Side-chain replacements in a nanobody modelled against a short chain dehydrogenase

Target, a short chain dehydrogenase from Phytophthora palmivora: MQIDCAHGRQLAANNHGLASVVQISSLLGSITSNNDEHANTFNGQYSYSTSKAALNMMTRSLAMDLRDSNVAVVAVHPGYVNTELTGNLGTLQPVDVASAIAEVANKLSIKDTGRFLNADPTMPGSELPW

Starting nanobody binder, numbered sequentially along the chain: QVQLQESGGGLVQAGGSLRLSCAASGNISSIYYMGWYRQAPGKEREFVAAISRYGNAHYADSVKGRFTISRDNAKNTVYLQMNSLKPEDTAVYYCASTYYDYWGQGTQVTVSS

Here is the predicted structure of the unmutated complex.
């Protein structure tokens, strides 16, 4: 299955033979998080949030398909770098987002397969709900 | 594993200042983000500030200009300077690296009007 969504990074085994697929998703792909508490975050984001929810399902399906092949498949929320560079200067810097994603990816083990992981420091917790 | 211990909380009048400290039992220099989060009674834990290994800081809108996060990797310590405190800043404050689920036990900050 394709892996280009994961920054174009090579899936070289840095875990002594563990291959991994890191899918760059979003909080906006979390169906559970689309509720009254986060309504402003999801407002007007139909196309984007739907595409990320689909990516989340694909991630889950790939994880199940590959569970016996020692391949970890995860989705990662990268943080609100922007929807574009048109965002507020208070958004996360691209280098910090890339570094945080790399840190999450480097810590992966096969036990993480099928999880929705959080690389955004502005959200508490290491995992997001689907 | 890294254990985190917060200190510096207490009771302060509105407009006052407090400085929180977070001592880590292990090396934090390899942890990209360290941060402060808070939880008021009956509310979910929320983001306050985070600082990268290289010193890039991020703040919640509600605290920008009033709070300053800093990080001393050599001392394995993270700080939160809180100025111009408001009653709505009342909460338990946690030091954390949420990527690794390292959380302190929290320190109470109470701002009276």
């Amino acid at each position: 299955m394709q892996i280009d969504c994961a920054h174009g990074r090579q899936l070289a085994a840095n875990n002594h033979g563990l291959a991994s697929v890191v899918q760059i998703s979003s909080l906006l792909g979390s169906i559970t998080s689309n509720n009254d508490e986060h309504a402003n975050t999801f407002n007007g984001q139909y196309s984007y949030s739907t595409s990320k929810a689909a990516l989340n399902m694909m991630t889950r399906s790939l994880a199940m398909d590959l569970r016996d092949s020692n391949v970890a498949v995860v989705a990662v929320h990268p943080g609100y770098v922007n929807t574009e560079l048109t965002g507020n200067l208070g958004t996360l810097q691209p280098v910090d987002v890339a570094s945080a994603i790399a840190e999450v990816a480097n810590k992966l083990s096969i036990k993480d397969t099928g999880r929705f992981l959080n690389a955004d420091p502005t959200m508490p917790g290491s995992e997001l709900p689907w | 594993q890294v254990q985190l211990q917060e200190s510096g909380g207490g009771l302060v009048q509105a407009g006052g200042s407090l400085r929180l400290s977070c001592a880590a039992s292990g090396n934090i220099s390899s942890i990209y983000y360290m941060g402060w989060y808070r939880q008021a009674p009956g509310k979910e834990r929320e983001f306050v500030a985070a600082i990268s290994r290289y010193g890039n800081a991020h703040y919640a809108d509600s605290v920008k200009g009033r709070f300053t996060i800093s990080r001393d990797n050599a001392k394995n310590t993270v700080y939160l300077q809180m100025n111009s405190l408001k009653p709505e800043d009342t909460a338990v404050y946690y030091c954390a690296s949420t990527y690794y689920d390292y959380w302190g036990q929290g320190t109470q900050v109470t701002v009276s009007s």

All structures and outcomes below were predicted by a structural model, and none was verified by experiment.

Design 1. The binder received arginine in place of Tyr54, a CDR2 residue with no persistent target contact. The replacement was predicted to be beneficial, and this design became the parent sequence. Arg54 packed against Val95 on a target helix, although binder Thr98 lost a backbone hydrogen bond to target Ser126. Arginine probably suited the site because its long stem could cover valine while its positive charge lay near the target's Asp96.

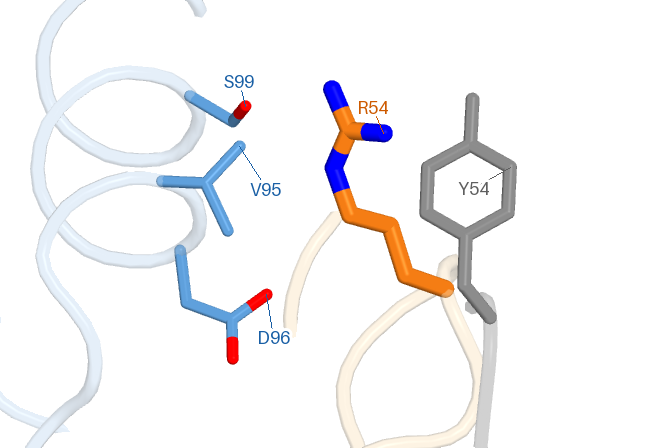
Arginine in place of Tyr54, with the old side chain gray, the new one orange, and target Val95, Asp96 and Ser99 blue. Each close-up shows one of several predicted models, with close polar atoms joined by dashes; the description keeps to bonds found in a majority of the models.

Design 2. Valine in place of Tyr32 (CDR1) was combined with glutamine in place of Asn56 (CDR2). Both old side chains had packed against and hydrogen-bonded to target Asp96; Tyr32 had also touched Ser99 and bonded through its backbone to Glu103. The modelled interface improved, and both replacements entered the parent sequence. Val32 kept that backbone bond and rested on target Ser99, Ala100 and Glu103, while Gln56 lay against Gln93. Binder Tyr33 and Ser52 now packed on Asp96. A smaller residue 32 may have let its neighbors settle against the helix, but neither replacement was tested alone.

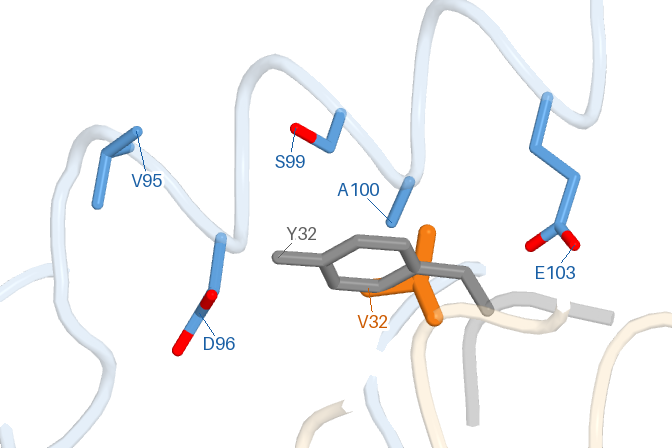
Valine in place of Tyr32, beside target Asp96, Ser99, Ala100 and Glu103.

Design 3. Leucine was introduced in place of Gly55, which had no lasting target contact from its position in CDR2. The predicted effect was neutral, and glycine was kept. Leu55 found no stable partner either, so the added hydrophobic surface apparently had nothing to cover.

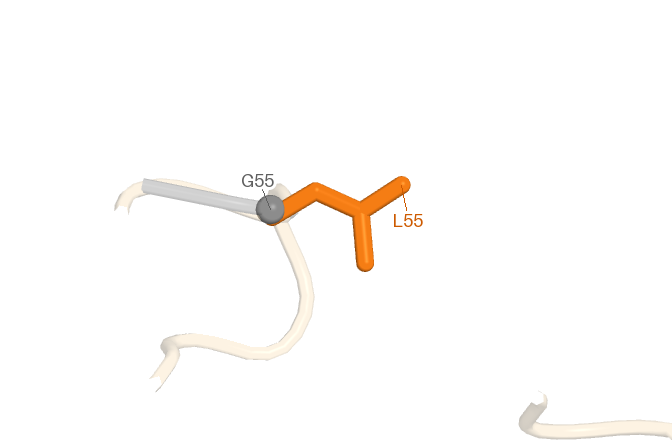
Leucine in place of Gly55, with no target residue near enough to draw.

Design 4. This design carried tyrosine in place of Val32 and serine in place of Thr98. Valine had rested on target Ser99, Ala100 and Glu103, while Thr98 in CDR3 had only brushed Asn118 and the following target loop. The pair was far inferior by the score and was dropped. Tyr32 regained its hydrogen bond to target Asp96, Ser98 made a backbone bond to Ser126, and binder Tyr99 bonded to Glu103, but Tyr33 no longer packed on Asp96. The larger ring may have disturbed the fit against the helix, though serine could also have been responsible.

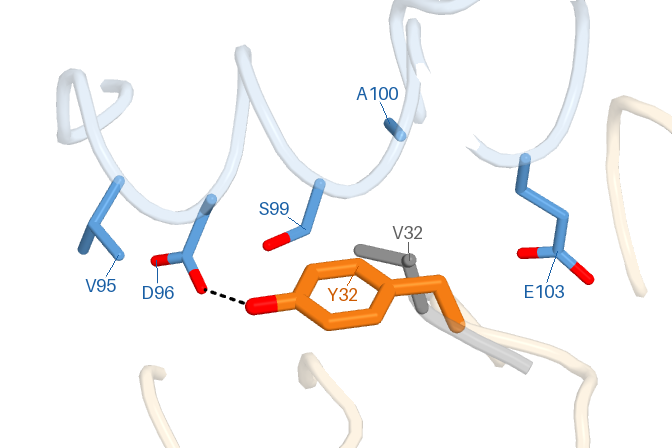
Tyrosine in place of Val32, near target Asp96, Ser99, Ala100 and Glu103.

Design 5. Glutamate was tried in place of Asp101, a CDR3 residue that grazed target Ser126. The score was essentially unchanged, as the parent sequence remained. Glu101 had no steady contact, and binder Trp103 lost its packing on target Pro124. Lengthening an acid at this margin seemed to offer nothing.

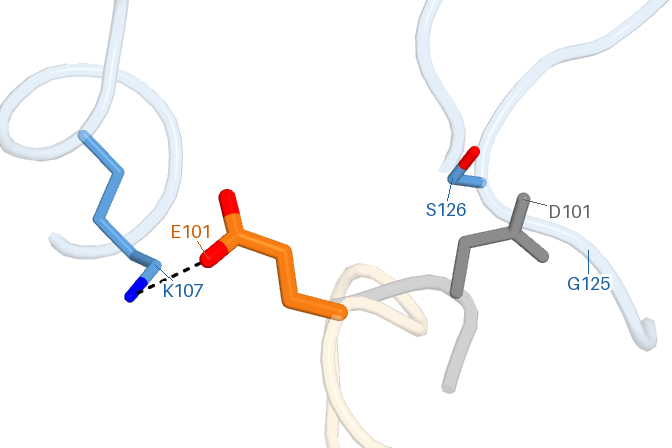
Glutamate in place of Asp101, with target Lys107, Gly125 and Ser126.

Design 6. CDR1 received alanine in place of Ser30, which lightly touched target Glu103, and leucine in place of Val32, which packed on Ser99, Ala100 and Glu103. The combination was predicted to diminish binding greatly and was not retained. Ala30 remained peripheral, while Leu32 kept Ser99 and Ala100 but lost both the packing and the backbone bond with Glu103. Binder Arg53 gained a salt bridge to Glu103, but Tyr33 lost its packing on target Asp96 and Ala100, as did Ser52 on Asp96. The longer leucine may have pushed these neighbors off the helix.

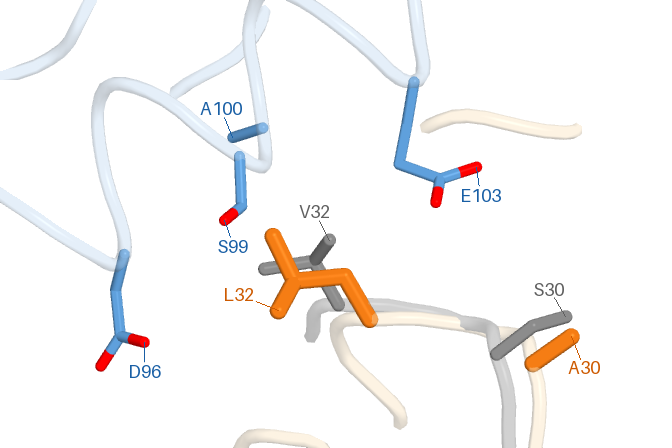
Leucine in place of Val32 and alanine in place of Ser30, opposite target Asp96, Ser99, Ala100 and Glu103.

Design 7. Leucine in place of Val32, the residue seated on the target helix, was next paired with valine in place of Ile31, which skimmed target Glu103. The modelled interface deteriorated sharply, and the parent sequence stood. Val31 stayed marginal; Leu32 touched target Asp96, Ser99 and Ala100 and kept the backbone bond to Glu103. The Arg53 salt bridge reappeared, and binder Tyr33 and Ser52 lost the same packing as before. This recurrence implicated leucine, although it was never tested by itself.

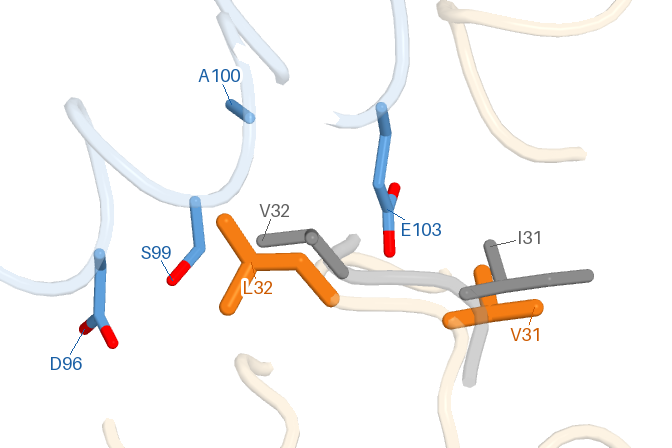
Leucine in place of Val32 and valine in place of Ile31, opposite target Asp96, Ser99, Ala100 and Glu103.

Design 8. The sole replacement was aspartate in place of Thr98, which had lain loosely beside target Asn118, Asp120, Pro121 and nearby loop residues. It was predicted to be strongly deleterious and was discarded. Asp98 held no steady contact. New hydrogen bonds joined binder Ser30 to target Lys107 and binder Tyr37 to the Met123 backbone, but Val32 lost its packing on Glu103, and Tyr33 on Ala100. An unpaired negative charge near the target's Asp120 was a plausible cause.

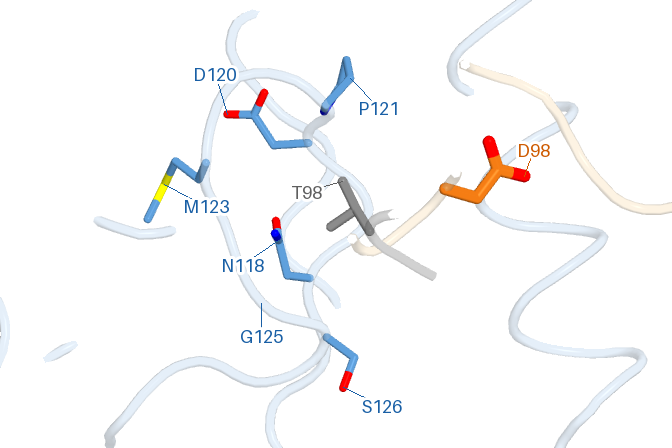
Aspartate in place of Thr98, near target Asn118, Asp120, Pro121 and Met123.

Design 9. The binder was given arginine in place of Tyr33 and aspartate in place of Gln56. The CDR1 tyrosine had packed on target Asp96, Ala100 and Pro121, and the glutamine on Gln93. By the score this design was greatly inferior, and it was set aside. The model could not place it reliably, so its contacts were unknown. Losing a ring that spanned helix and loop was one possible cause; adding an acid near target Asp96 was another.

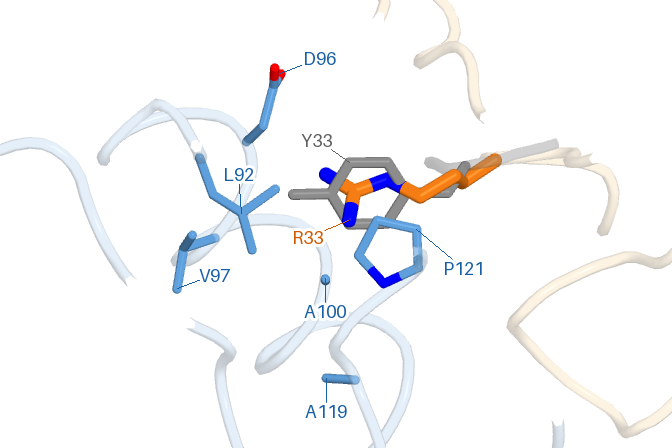
Arginine in place of Tyr33, superimposed on the parent pose near target Asp96, Ala100 and Pro121.

Design 10. Leucine in place of Tyr33 accompanied tryptophan in place of Thr98, changing both the ring on target Asp96, Ala100 and Pro121 and the light contact with the target loop. A large loss of binding was predicted, and neither replacement was kept. Trp98 packed on target Ala119, Asp120 and Pro121 and bonded to the Asp120 backbone. Leu33 touched Leu92 instead of tyrosine's partners. Either the lost aromatic contact or the bulk at position 98 could have outweighed the new packing.

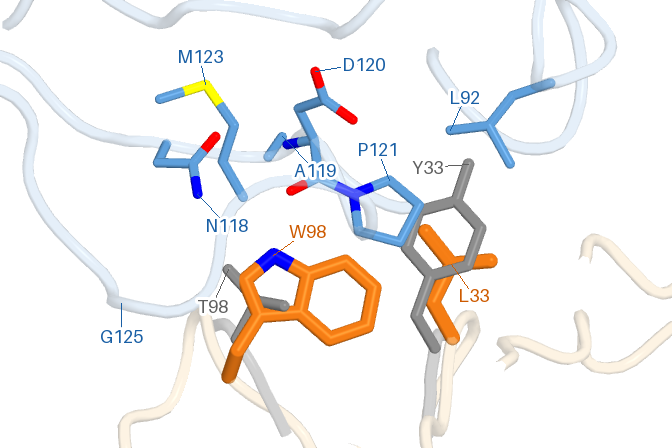
Tryptophan in place of Thr98 and leucine in place of Tyr33, with target Leu92, Ala119, Asp120 and Pro121.

Design 11. Methionine in place of His58, a CDR2 residue resting on target Leu92, was combined with aspartate in place of the loosely engaged Thr98. The result was inferior by the score, and the parent sequence was retained. Met58 reached both Leu92 and Pro121 of the target, whereas Asp98 only grazed Pro121 and Gly125. Binder Arg54 gained packing on Asp96, but Val32 lost it on Glu103 and Ala50 on Pro121. The penalty was smaller than with aspartate alone, suggesting that methionine's hydrophobic reach partly compensated.

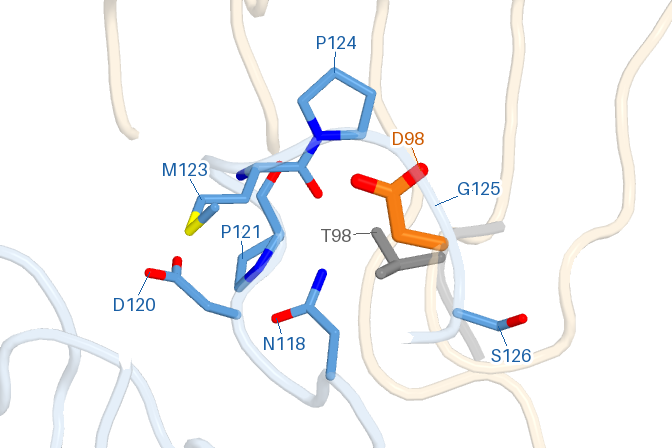
Aspartate in place of Thr98, beside target Asp120, Pro121 and Gly125.

Design 12. This design had aspartate in place of Ser52 (CDR2) and glycine in place of Tyr99 (CDR3). Serine had hydrogen-bonded to target Asp96, and tyrosine had packed on Glu103, Val104 and Lys107. The pair was predicted to be deleterious and was not adopted. Asp52 faced the like charge of Asp96, and Gly99 merely brushed target Asn118, Gly125 and Ser126. Binder Tyr33, Arg45 and Thr98 gained packing, but Arg54 left target Val95. Charge repulsion and removal of the ring were both credible causes.

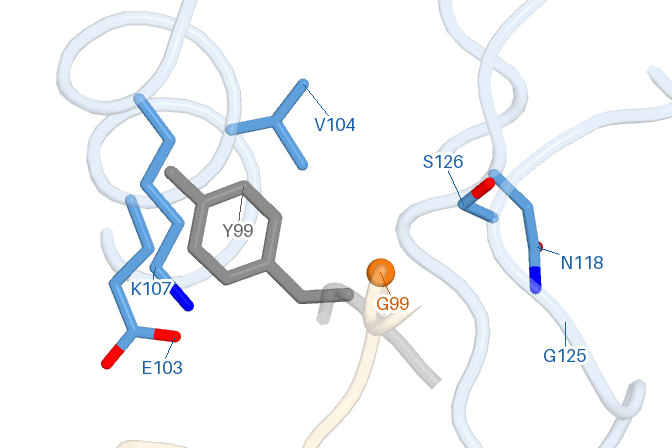
Glycine in place of Tyr99, with target Glu103, Val104, Lys107 and Asn118.

Design 13. Asparagine in place of Asp101 removed the charge from a residue in faint contact with target Ser126. It was predicted to be neutral, and aspartate stayed. Asn101 touched Ser126 just as lightly, and binder Trp103 again lost its packing on target Pro124. The charge appeared to matter little in this parent sequence.

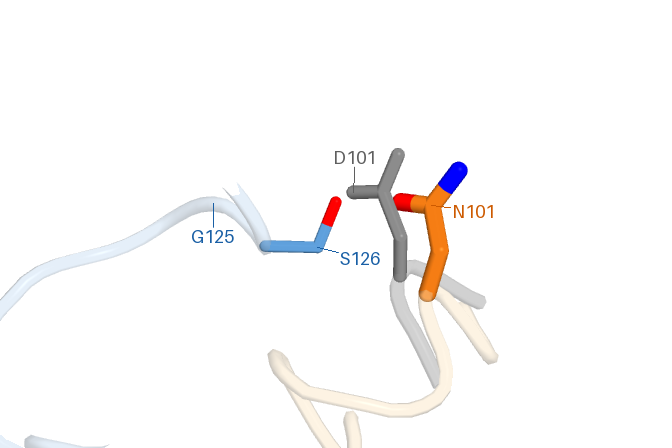
Asparagine in place of Asp101, next to target Gly125 and Ser126.

Design 14. CDR1 received arginine in place of Ile31, at the fringe of target Glu103, and glutamate in place of Tyr33, which lay on Asp96, Ala100 and Pro121. Predicted binding was greatly diminished, and both replacements were abandoned. No dependable pose emerged. Glutamate would have removed the ring and brought an acid close to target Asp96, but a contribution from Arg31 could not be excluded.

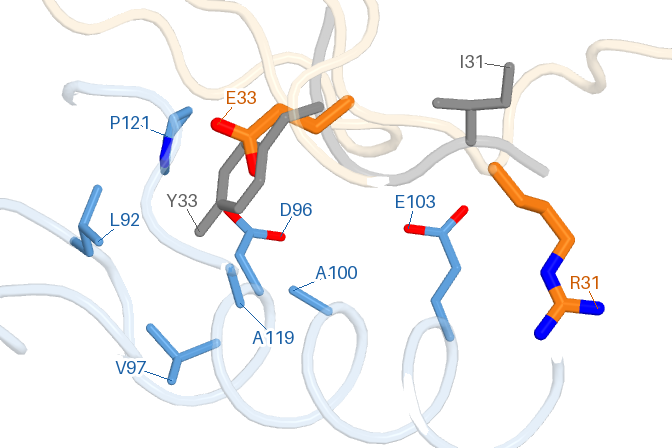
Glutamate in place of Tyr33 and arginine in place of Ile31, superimposed on the parent pose near target Asp96, Ala100, Glu103 and Pro121.

Design 15. Asparagine in place of Gln56 was paired with proline in place of Tyr100 (CDR3). The old residues had packed on target Gln93 and Lys107, respectively. This design was predicted to boost binding and became the parent sequence. Both contacts survived, and Asn56 added a hydrogen bond to target Asp96. Binder Arg54 gained bonds to Ser99 and the Val95 backbone, and Thr98 packed on Ala119. The shorter amide may have fitted Asp96 better, and proline may have stiffened CDR3, but their contributions were not separated.

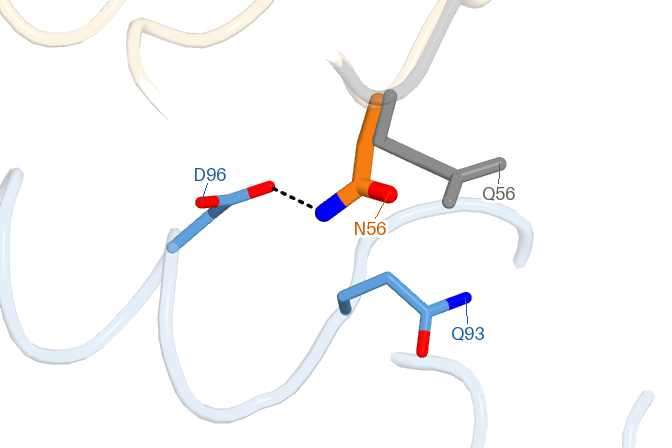
Asparagine in place of Gln56, beside target Gln93 and Asp96.

Design 16. Tyrosine was introduced in place of Thr98, which by now packed on target Asn118, Ala119 and Pro121. The modelled interface deteriorated, so threonine remained. Tyr98 lay along target Pro121, Met123, Pro124 and Gly125 and bonded to the backbones of Met123 and Gly125. It no longer packed on Asn118 or Ala119, suggesting that the ring was too large for the site threonine had occupied.

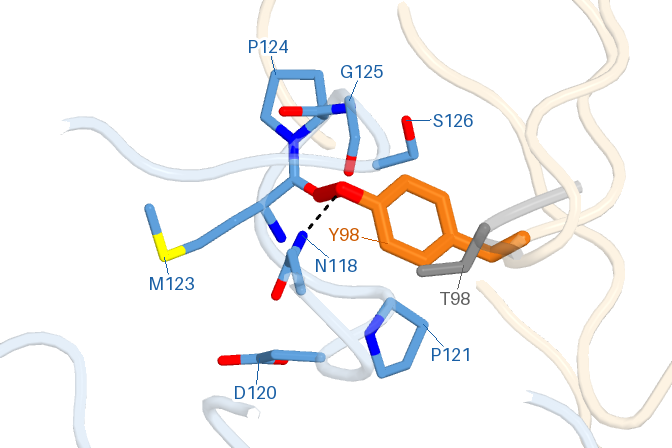
Tyrosine in place of Thr98, with target Asn118, Pro121, Met123, Pro124 and Gly125.

Design 17. The binder received arginine in place of Ser52, which packed against and hydrogen-bonded to target Asp96. The replacement was predicted to be severely deleterious and was rejected. The model found no trustworthy pose. Although arginine complemented Asp96 in charge, this closely fitted position probably lacked room for it.

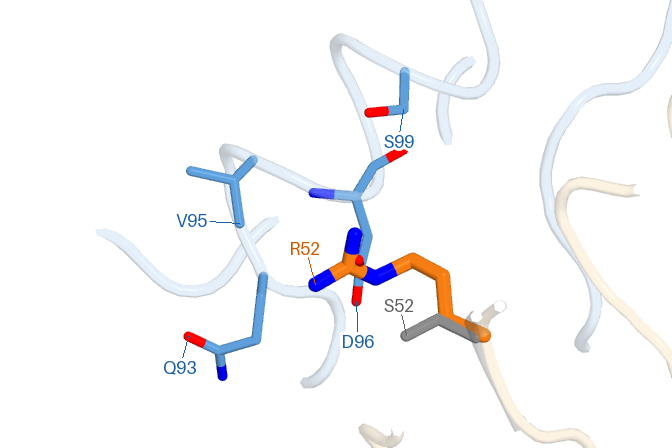
Arginine in place of Ser52, superimposed on the parent pose near target Gln93, Val95, Asp96 and Ser99.

Design 18. Asparagine was tried in place of His58, which rested on target Leu92 and bonded to the Thr91 backbone. The modelled interface neither improved nor deteriorated appreciably, and histidine was kept. Asn58 packed against and hydrogen-bonded to Thr91, apparently a comparable way of engaging this target loop.

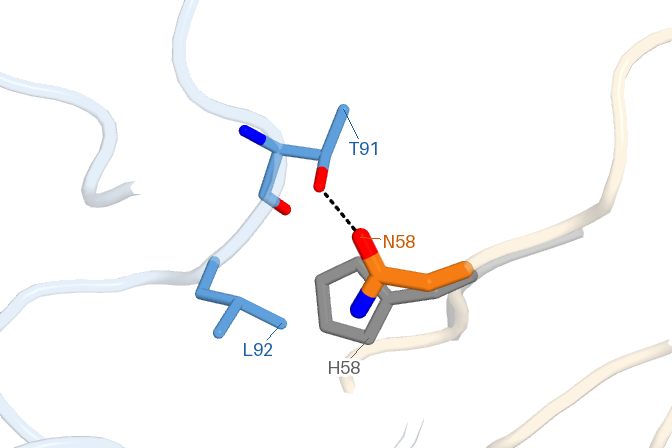
Asparagine in place of His58, beside target Thr91 and Leu92.

The best sequence was design 15, which had a confidently predicted interface and was far superior to the start by the score. It carried valine in place of Tyr32, arginine in place of Tyr54 and proline in place of Tyr100, with Asn56 restored.

Final binder: QVQLQESGGGLVQAGGSLRLSCAASGNISSIVYMGWYRQAPGKEREFVAAISRRGNAHYADSVKGRFTISRDNAKNTVYLQMNSLKPEDTAVYYCASTYPDYWGQGTQVTVSS

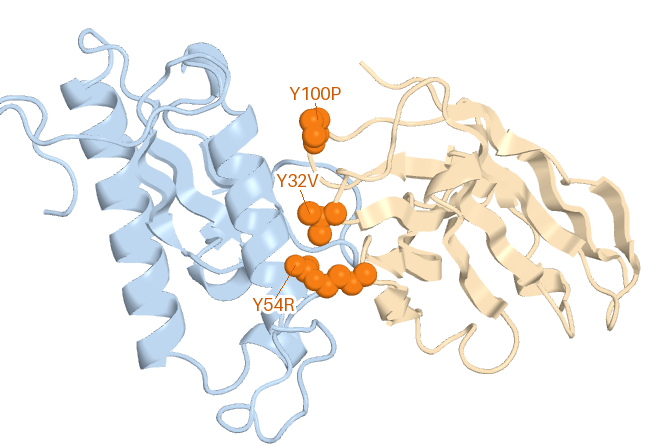
The final complex, with the target pale blue, the binder pale orange, and side chains differing from the start as orange spheres.

On the target helix, the predictions favored surrounding Asp96 with hydrogen-bond donors: a small, neutral Ser52, a short amide at binder position 56, and Arg54, which finally formed a salt bridge to it. They favored a compact valine at position 32 and the Tyr33 ring spanning target Ala100 and Pro121. In CDR3, they favored a modest, uncharged Thr98, with Tyr99 on target Val104 and Leu117 and Pro100 on Lys107. The binder's framework residues Tyr37, Phe47 and Trp103, never varied, covered the target loop from Pro121 to Pro124, while positions 55, 58 and 101 tolerated some change.

The predictions disfavored added bulk at binder positions 32, 52 and 98, acids at 52 and 98, and removal of the rings at 33 and 99, although only the findings for Arg52, Asp98 and Tyr98 came from single replacements. Added hydrogen bonds or salt bridges did not rescue designs in which Tyr33 lost packing against the helix.